The binder covered a largely helical, arginine-rich surface of the ribonuclease P protein component from Brachybacterium, with hydrophobic side chains scattered among the charges. Every structure and binding outcome here was computed, not measured.

Target sequence: MSTWSRHRLRTGDEFRAVTRRGVRSARSHVVVHLALLPEGPEAPRVGFVVSKKVGNAVVRNRVTRRMREIIRPRLTALPACSAVVVRALPGIDSQPFAQLETDLAGALDSAARKLERRNEERARPATSTAGEPSTGGPLSDEVGASTGKSER

Starting binder, a 69-residue minibinder: MTRRDKLVEAIYRVSAYNPGPGSGDTLEELKEEVDSMSDEQFEKAKGEIEFMLDEAIEDGVDLSGYFIQ

Predicted complex (target, then binder):
Amino acid sequence: MSTWSRHRLRTGDEFRAVTRRGVRSARSHVVVHLALLPEGPEAPRVGFVVSKKVGNAVVRNRVTRRMREIIRPRLTALPACSAVVVRALPGIDSQPFAQLETDLAGALDSAARKLERRNEERARPATSTAGEPSTGGPLSDEVGASTGKSER
Amino acid sequence: MTRRDKLVEAIYRVSAYNPGPGSGDTLEELKEEVDSMSDEQFEKAKGEIEFMLDEAIEDGVDLSGYFIQ
């Protein structure tokens, strides 16, 4: 059984579902979408969107390989049934690998926190949203801006 | 089959390994790209693509027939 093969998104419907239903986090050259797909496999999965605006076929394959190298070791930290779509933006091929790693890992982390907050909000009774935040936050911002109607 | 035609096939197969919307090239498009390469560009692309063939094979995908001599 291939270790990477079980972590691949396979269908256009899955890509659309993650993009429509997921939370979004962006950096200069990547956009991360993250959703839970309970109808799919338990193992976390990822798909990549690398349009022809990024470069020619050799460039696009290199970009996909770099993104896969960064995402693969980080999938196990995601919740069961997680599905990730990573969209590459023009200019990404000129970015040093270390910078791409920092940006993509950060975007994935931010998306994971957004998803967790959204799931907590959906699980609460309607009248219990008024609590104060706990002390000692992580680096990520956890605030009121997350309520935008265009979050999708 | 020429070495350039073999690279076209290798690129096509490596690209299919991680399919996604917005990136599908036809074999004709790939042939145009590869035919336009200088010999130096070809050798660089070949090395990069063959590295990806090795990665796919390690993941259990049978792409061993796509290496170029």

At the start, binder helix 1 reached target W4, R8 and N61, and the following loop touched target F15 and V49. Helix 2 met target K52 and N56 to V58, while helix 3 ran past target R62, R65, R68 and R72. Each mutant was made from and compared with the baseline, meaning the best design up to that point.

## Mutant 1: A16Y

A16Y in helix 1 was predicted to impair binding and was dropped. The alanine had only grazed target R8, the tyrosine found no stable partner, and binder P21 lost its packing against target V49. The extra bulk may have disturbed the nearby loop without offering anything in return.

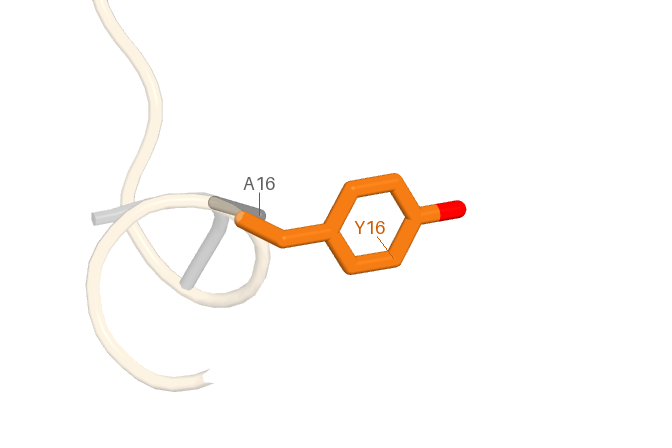
A16Y, with the old side chain gray and the new one orange; target residues, blue in close-ups, are too distant to appear here. Each close-up shows one of several predicted models, with close polar atoms joined by dashes; the discussion ignores those that don't recur across predictions.

## Mutant 2: D59E

D59E in helix 3 left predicted affinity about the same, so the baseline stood. The aspartate had a salt bridge to target R72, a backbone hydrogen bond to target S2 and contact with target W4. The longer glutamate lay against target W4 and S5 without those polar links, apparently an even trade.

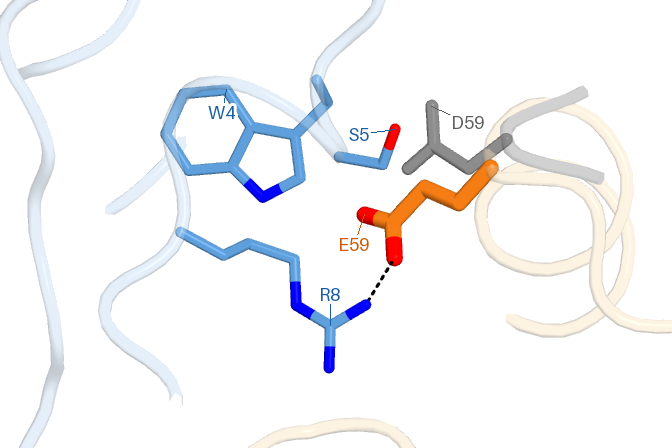
D59E near target W4, S5 and R8, with the old binder overlaid on the new pose.

## Mutant 3: P19Y

P19Y, in the loop after helix 1, gave a predicted gain and became the baseline. Proline had only brushed target R8 and F15. Tyrosine nestled against target V50, R60, N61 and T64 and hydrogen-bonded to the backbone of R60 and N61. This site seems to suit a large ring tipped with a hydroxyl. Binder A16 and N18 also gained hydrogen bonds to target R8 and N61, respectively, although binder P21 left target V49.

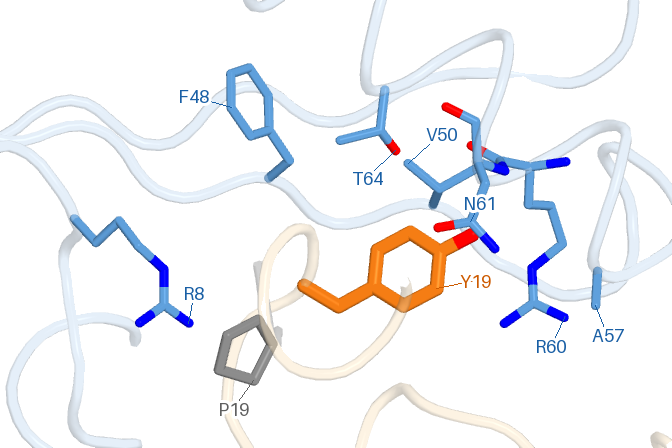
P19Y among target residues including V50, R60, N61 and T64.

## Mutant 4: N18F

N18F, at the end of helix 1, caused a large predicted loss and was discarded. Asparagine had hydrogen-bonded to target N61 and R68 while resting on T64. The mutant could not be placed reliably on the target, so its contacts are unknown. A phenyl ring cannot make those hydrogen bonds, which is a plausible cause.

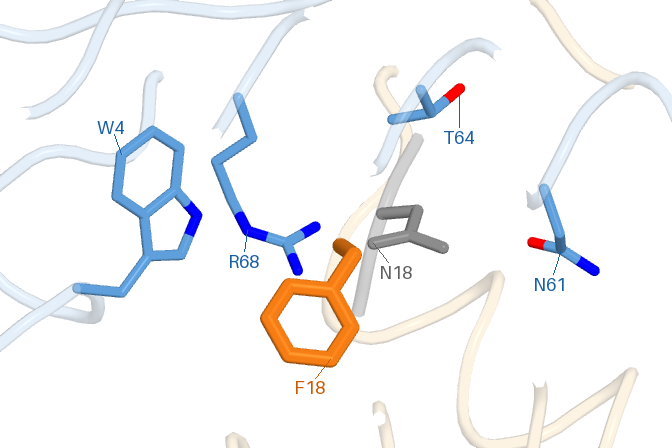
N18F with target W4, N61, T64 and R68.

## Mutant 5: M52D

With M52D in helix 3, predicted binding was essentially unchanged, and methionine stayed. Packing against target N61 gave way to a salt bridge with target R65. Elsewhere, binder E55 paired with target R72, but binder K44 came close to the similarly charged target R62, and binder Y17, Y19 and E55 each lost some packing. These effects may have cancelled.

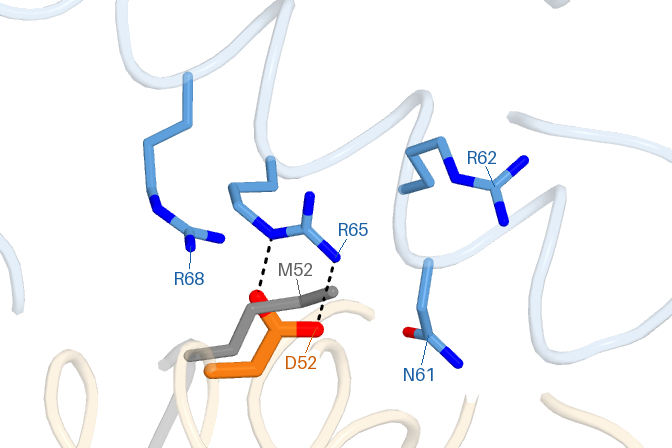
M52D beside target N61, R62, R65 and R68.

## Mutant 6: D59E

On the P19Y baseline, D59E made a poorer predicted binder and was not kept. Both acids touched target W4 and formed a salt bridge with target R72, and binder M52 even gained contact with target R62. The contacts do not explain this result.

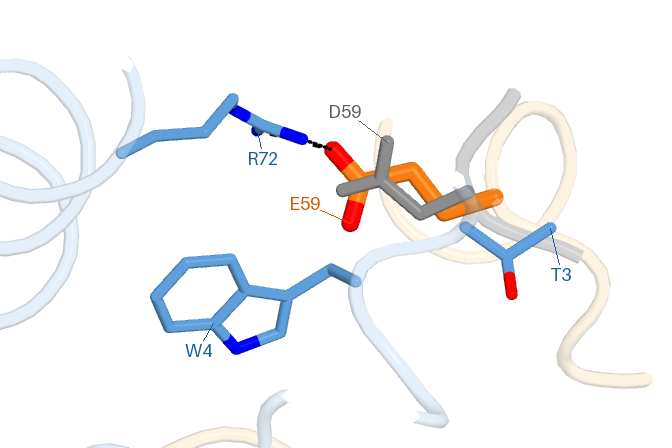
D59E with target T3, W4 and R72.

## Mutant 7: D59V

Predicted affinity decreased sharply with D59V, so aspartate remained. Valine still leaned on target W4 but could not pair with target R72, and binder Y17 lost contact with target R68. Removing a negative charge beside this basic surface probably hurt, and valine's branched shape is also generally unfavorable in helices.

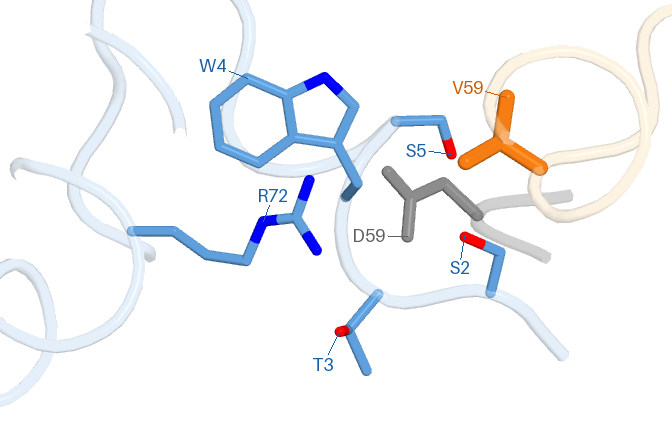
D59V near target S2, T3, W4, S5 and R72.

## Mutant 8: M52Q

M52Q was predicted to improve binding and joined P19Y in the baseline. Glutamine preserved the packing against target N61, hydrogen-bonded to that residue's backbone and also touched target R65. It offers roughly methionine's reach with a hydrogen bond donor at the tip, which neither methionine nor aspartate has, and that may be the difference.

The surroundings shifted too. Binder I11 and E48 settled against target V58 and R62, respectively, and binder Y19 hydrogen-bonded to target T64, while binder A16, Y17 and P21 gave up contacts.

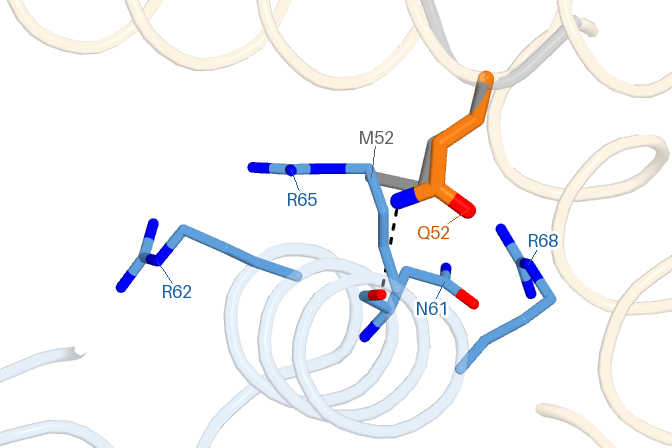
M52Q beside target N61, R62, R65 and R68.

## Mutant 9: A16G

A16G made no appreciable difference to predicted binding and was not adopted. Glycine, like alanine, merely skimmed target R8. Taken with A16Y, this suggests that the methyl group contributed little and that small residues suit the position.

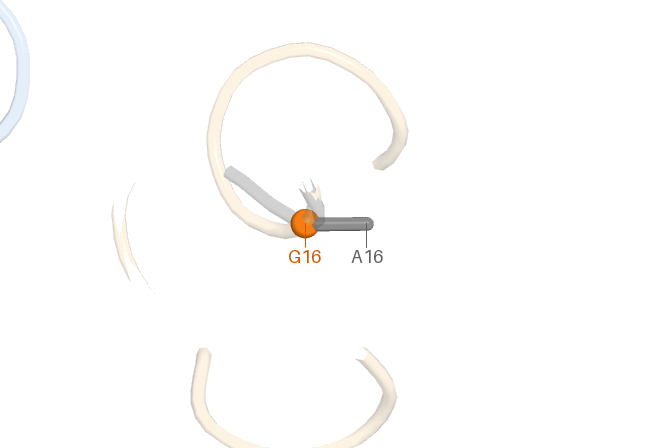
A16G, with no target residue near enough to be drawn.

## Mutant 10: G20P

The loop mutation G20P brought neither a predicted gain nor a loss, leaving the baseline as it was. Glycine had hardly reached target R8, whereas proline sat against target F15. Binder Y19 regained a hydrogen bond to the backbone of target N61, but binder D59 let go of target S5, possibly offsetting the additions.

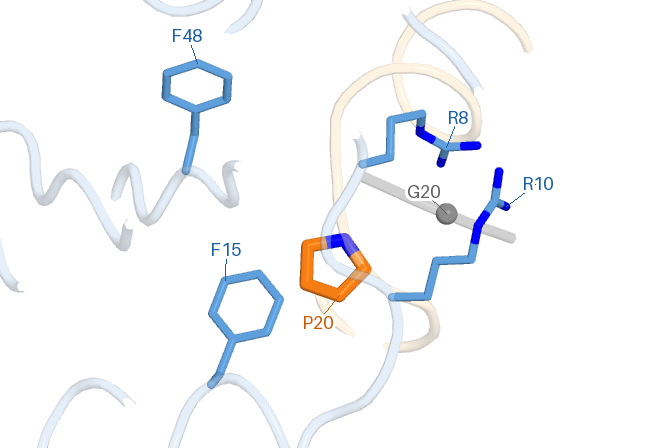
G20P with target R8, R10, F15 and F48.

## Mutant 11: I11V

I11V in helix 1 decreased predicted affinity and was rejected. Isoleucine had rested against target V58, while valine, smaller by one carbon, made only glancing contact with target A57, V58 and N61. That carbon was probably needed to span the gap.

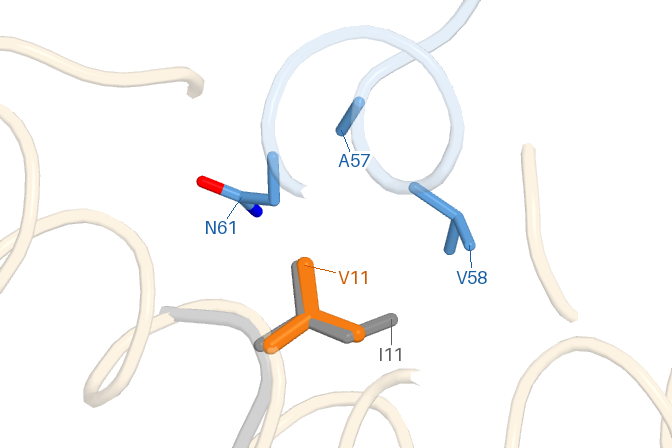
I11V facing target A57, V58 and N61.

## Mutant 12: D59E

With M52Q now in place, D59E produced a predicted loss and was set aside. In this baseline, aspartate lay against target T3, W4 and S5 and hydrogen-bonded to the backbone of W4 and S5. Glutamate kept those bonds and added a salt bridge to target R72, but packed only against W4.

Despite some new contacts elsewhere, binder I11 lost target V58 and binder Y19 lost target T64. The longer acid may have nudged the binder out of its fit, and reaching R72 was evidently not enough to compensate.

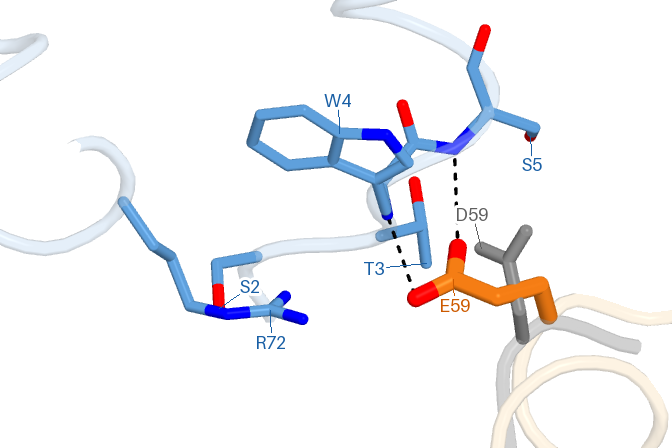
D59E alongside target S2, T3, W4, S5 and R72.

## Mutant 13: E33D

E33D in helix 2 was predicted to impair binding, so glutamate was retained. It had fitted against target N56 and A57, hydrogen-bonding to N56 and to the backbone of A57 and V58. Aspartate scarcely reached N56. Backbone NH groups exposed at the start of a helix are good partners for a carboxylate, and the shorter acid presumably fell short of them.

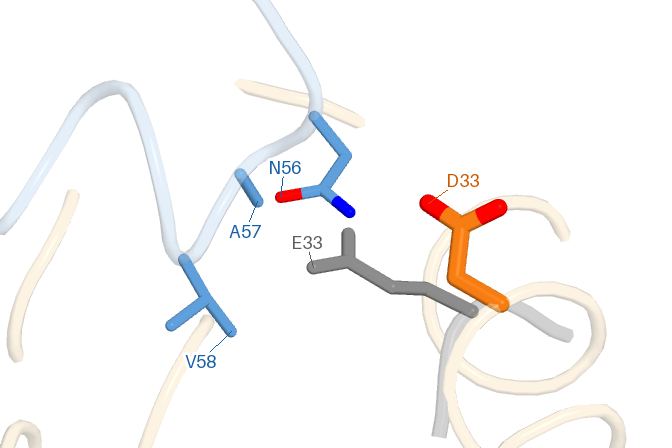
E33D next to target N56, A57 and V58.

## Mutant 14: R13Q, G20P and G24I

Together, R13Q in helix 1 and the loop mutations G20P and G24I made a better predicted binder, and all three entered the baseline. Proline again met target F15, and the backbone of binder A16 recovered its hydrogen bond to target R8. Binder positions 13 and 24 had no lasting target contact before or after.

Replacing glycines may have stiffened the loop, and removing an arginine may have eased repulsion from the basic target. No single mutation can be credited, though, and G20P alone had been neutral.

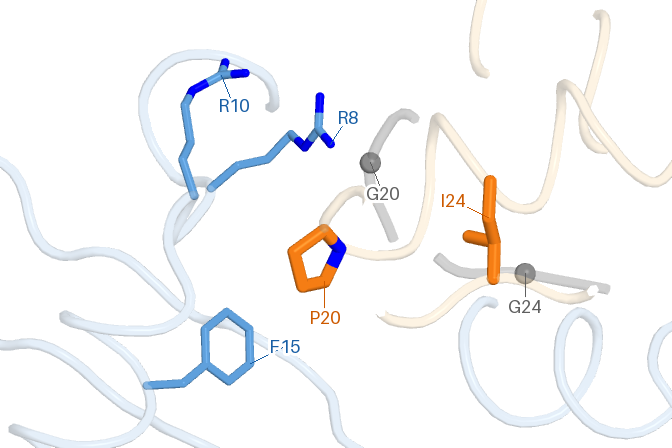
G20P and G24I with target R8, R10 and F15.

## Mutant 15: Y17D

Y17D in helix 1 was predicted to impair binding severely and went no further. The backbone hydrogen bond to target R8 survived, but packing against target W4 vanished. Binder D59 also lost W4, and binder E33 lost its hydrogen bond to target N56. Even on a basic target, a small acid appears to be a poor substitute for a ring facing tryptophan.

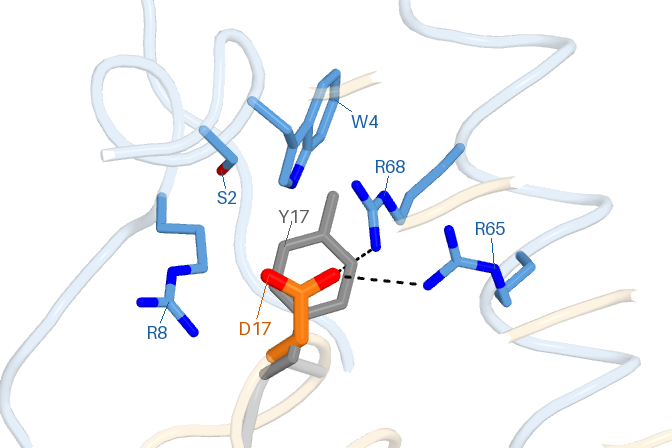
Y17D amid target S2, W4, R8, R65 and R68.

## Mutant 16: Y17W, D25E and E48Q

Combining Y17W, D25E and E48Q led to a predicted loss, and none was kept. Binder W17 held the backbone bond to target R8 but lay against target R68 instead of W4. In the loop, binder E25 maintained the salt bridge to target R60 and added contacts with target K52 and A57. In helix 3, binder Q48 still touched target R62 but had no salt bridge to target R65. The lost interactions may have outweighed the new ones, but the individual effects cannot be separated.

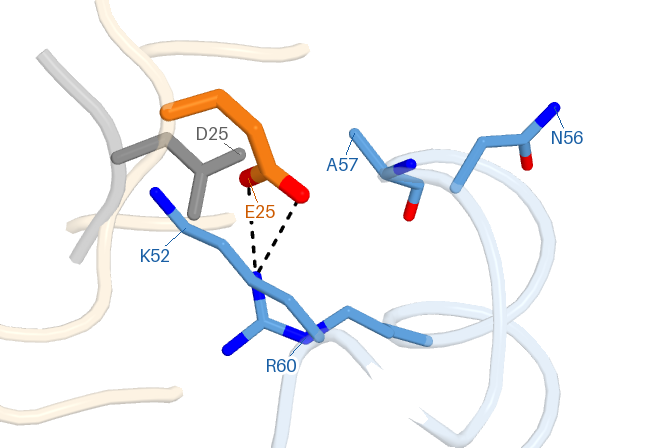
D25E near target K52, N56, A57 and R60.

## Mutant 17: N18L, P20G and E33L

N18L, P20G and E33L together gave a far poorer predicted binder, and the baseline held. Binder L18 touched target N61 and T64 without asparagine's hydrogen bonds, G20 lost target F15, and L33 kept only packing against target N56. Binder Y17, Y19 and E48 found new polar partners, while I11, E48 and Q52 lost existing contacts. Stripping the polar groups from positions 18 and 33 is a likely cause, consistent with N18F and E33D, although no mutation was isolated here.

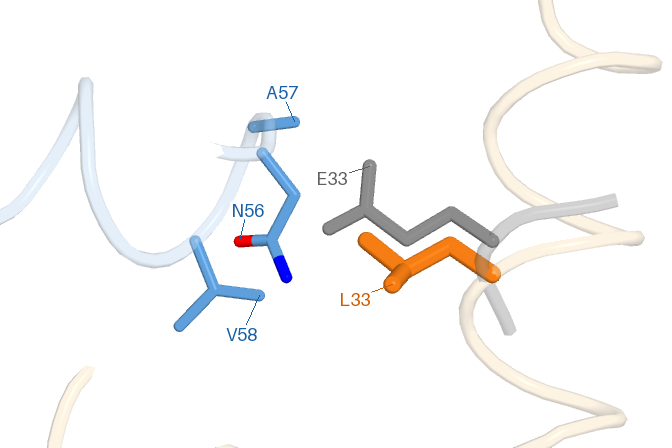
E33L next to target N56, A57 and V58.

## The resulting design and the target's preferences

The best design overall was mutant 14, carrying R13Q, P19Y, G20P, G24I and M52Q. It was a far better predicted binder than the starting design, with a confidently modelled interface.

Final sequence: MTRRDKLVEAIYQVSAYNYPPGSIDTLEELKEEVDSMSDEQFEKAKGEIEFQLDEAIEDGVDLSGYFIQ

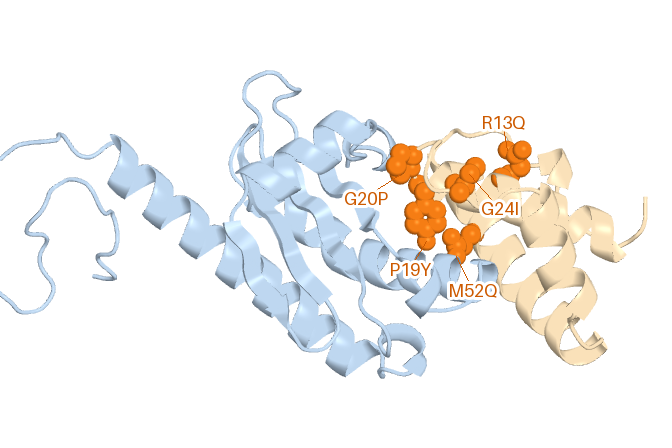
The whole final complex, with the target pale blue, the binder pale orange and side chains that differ from the start as orange spheres.

The predictions favor a binder that combines packing with hydrogen bonds along the target helix around N61. That means tyrosine at binder position 19 against target V50, R60 and T64, asparagine at 18 for target N61 and R68, and glutamine at 52 for the backbone of target N61. They also favor glutamate's full length at 33 for target N56 to V58, isoleucine at 11 against target V58, tyrosine at 17 against target W4, and aspartate at 59.

Around these, binder D25, E29, E48 and E55 paired with target R60, K52, R65 and R68, respectively, though none was mutated alone. Binder Q13, P20 and I24 are supported only as a set.

The predictions argue against bulk at binder position 16, hydrophobic replacements for the polar residues at 18 and 59 (and probably 33), shorter side chains at 11, 17 and 33, and a longer acid at 59. An added salt bridge did not reliably increase predicted affinity: on this basic surface, the models favor acids and amides whose length fits their partners, with the neighboring packing left intact.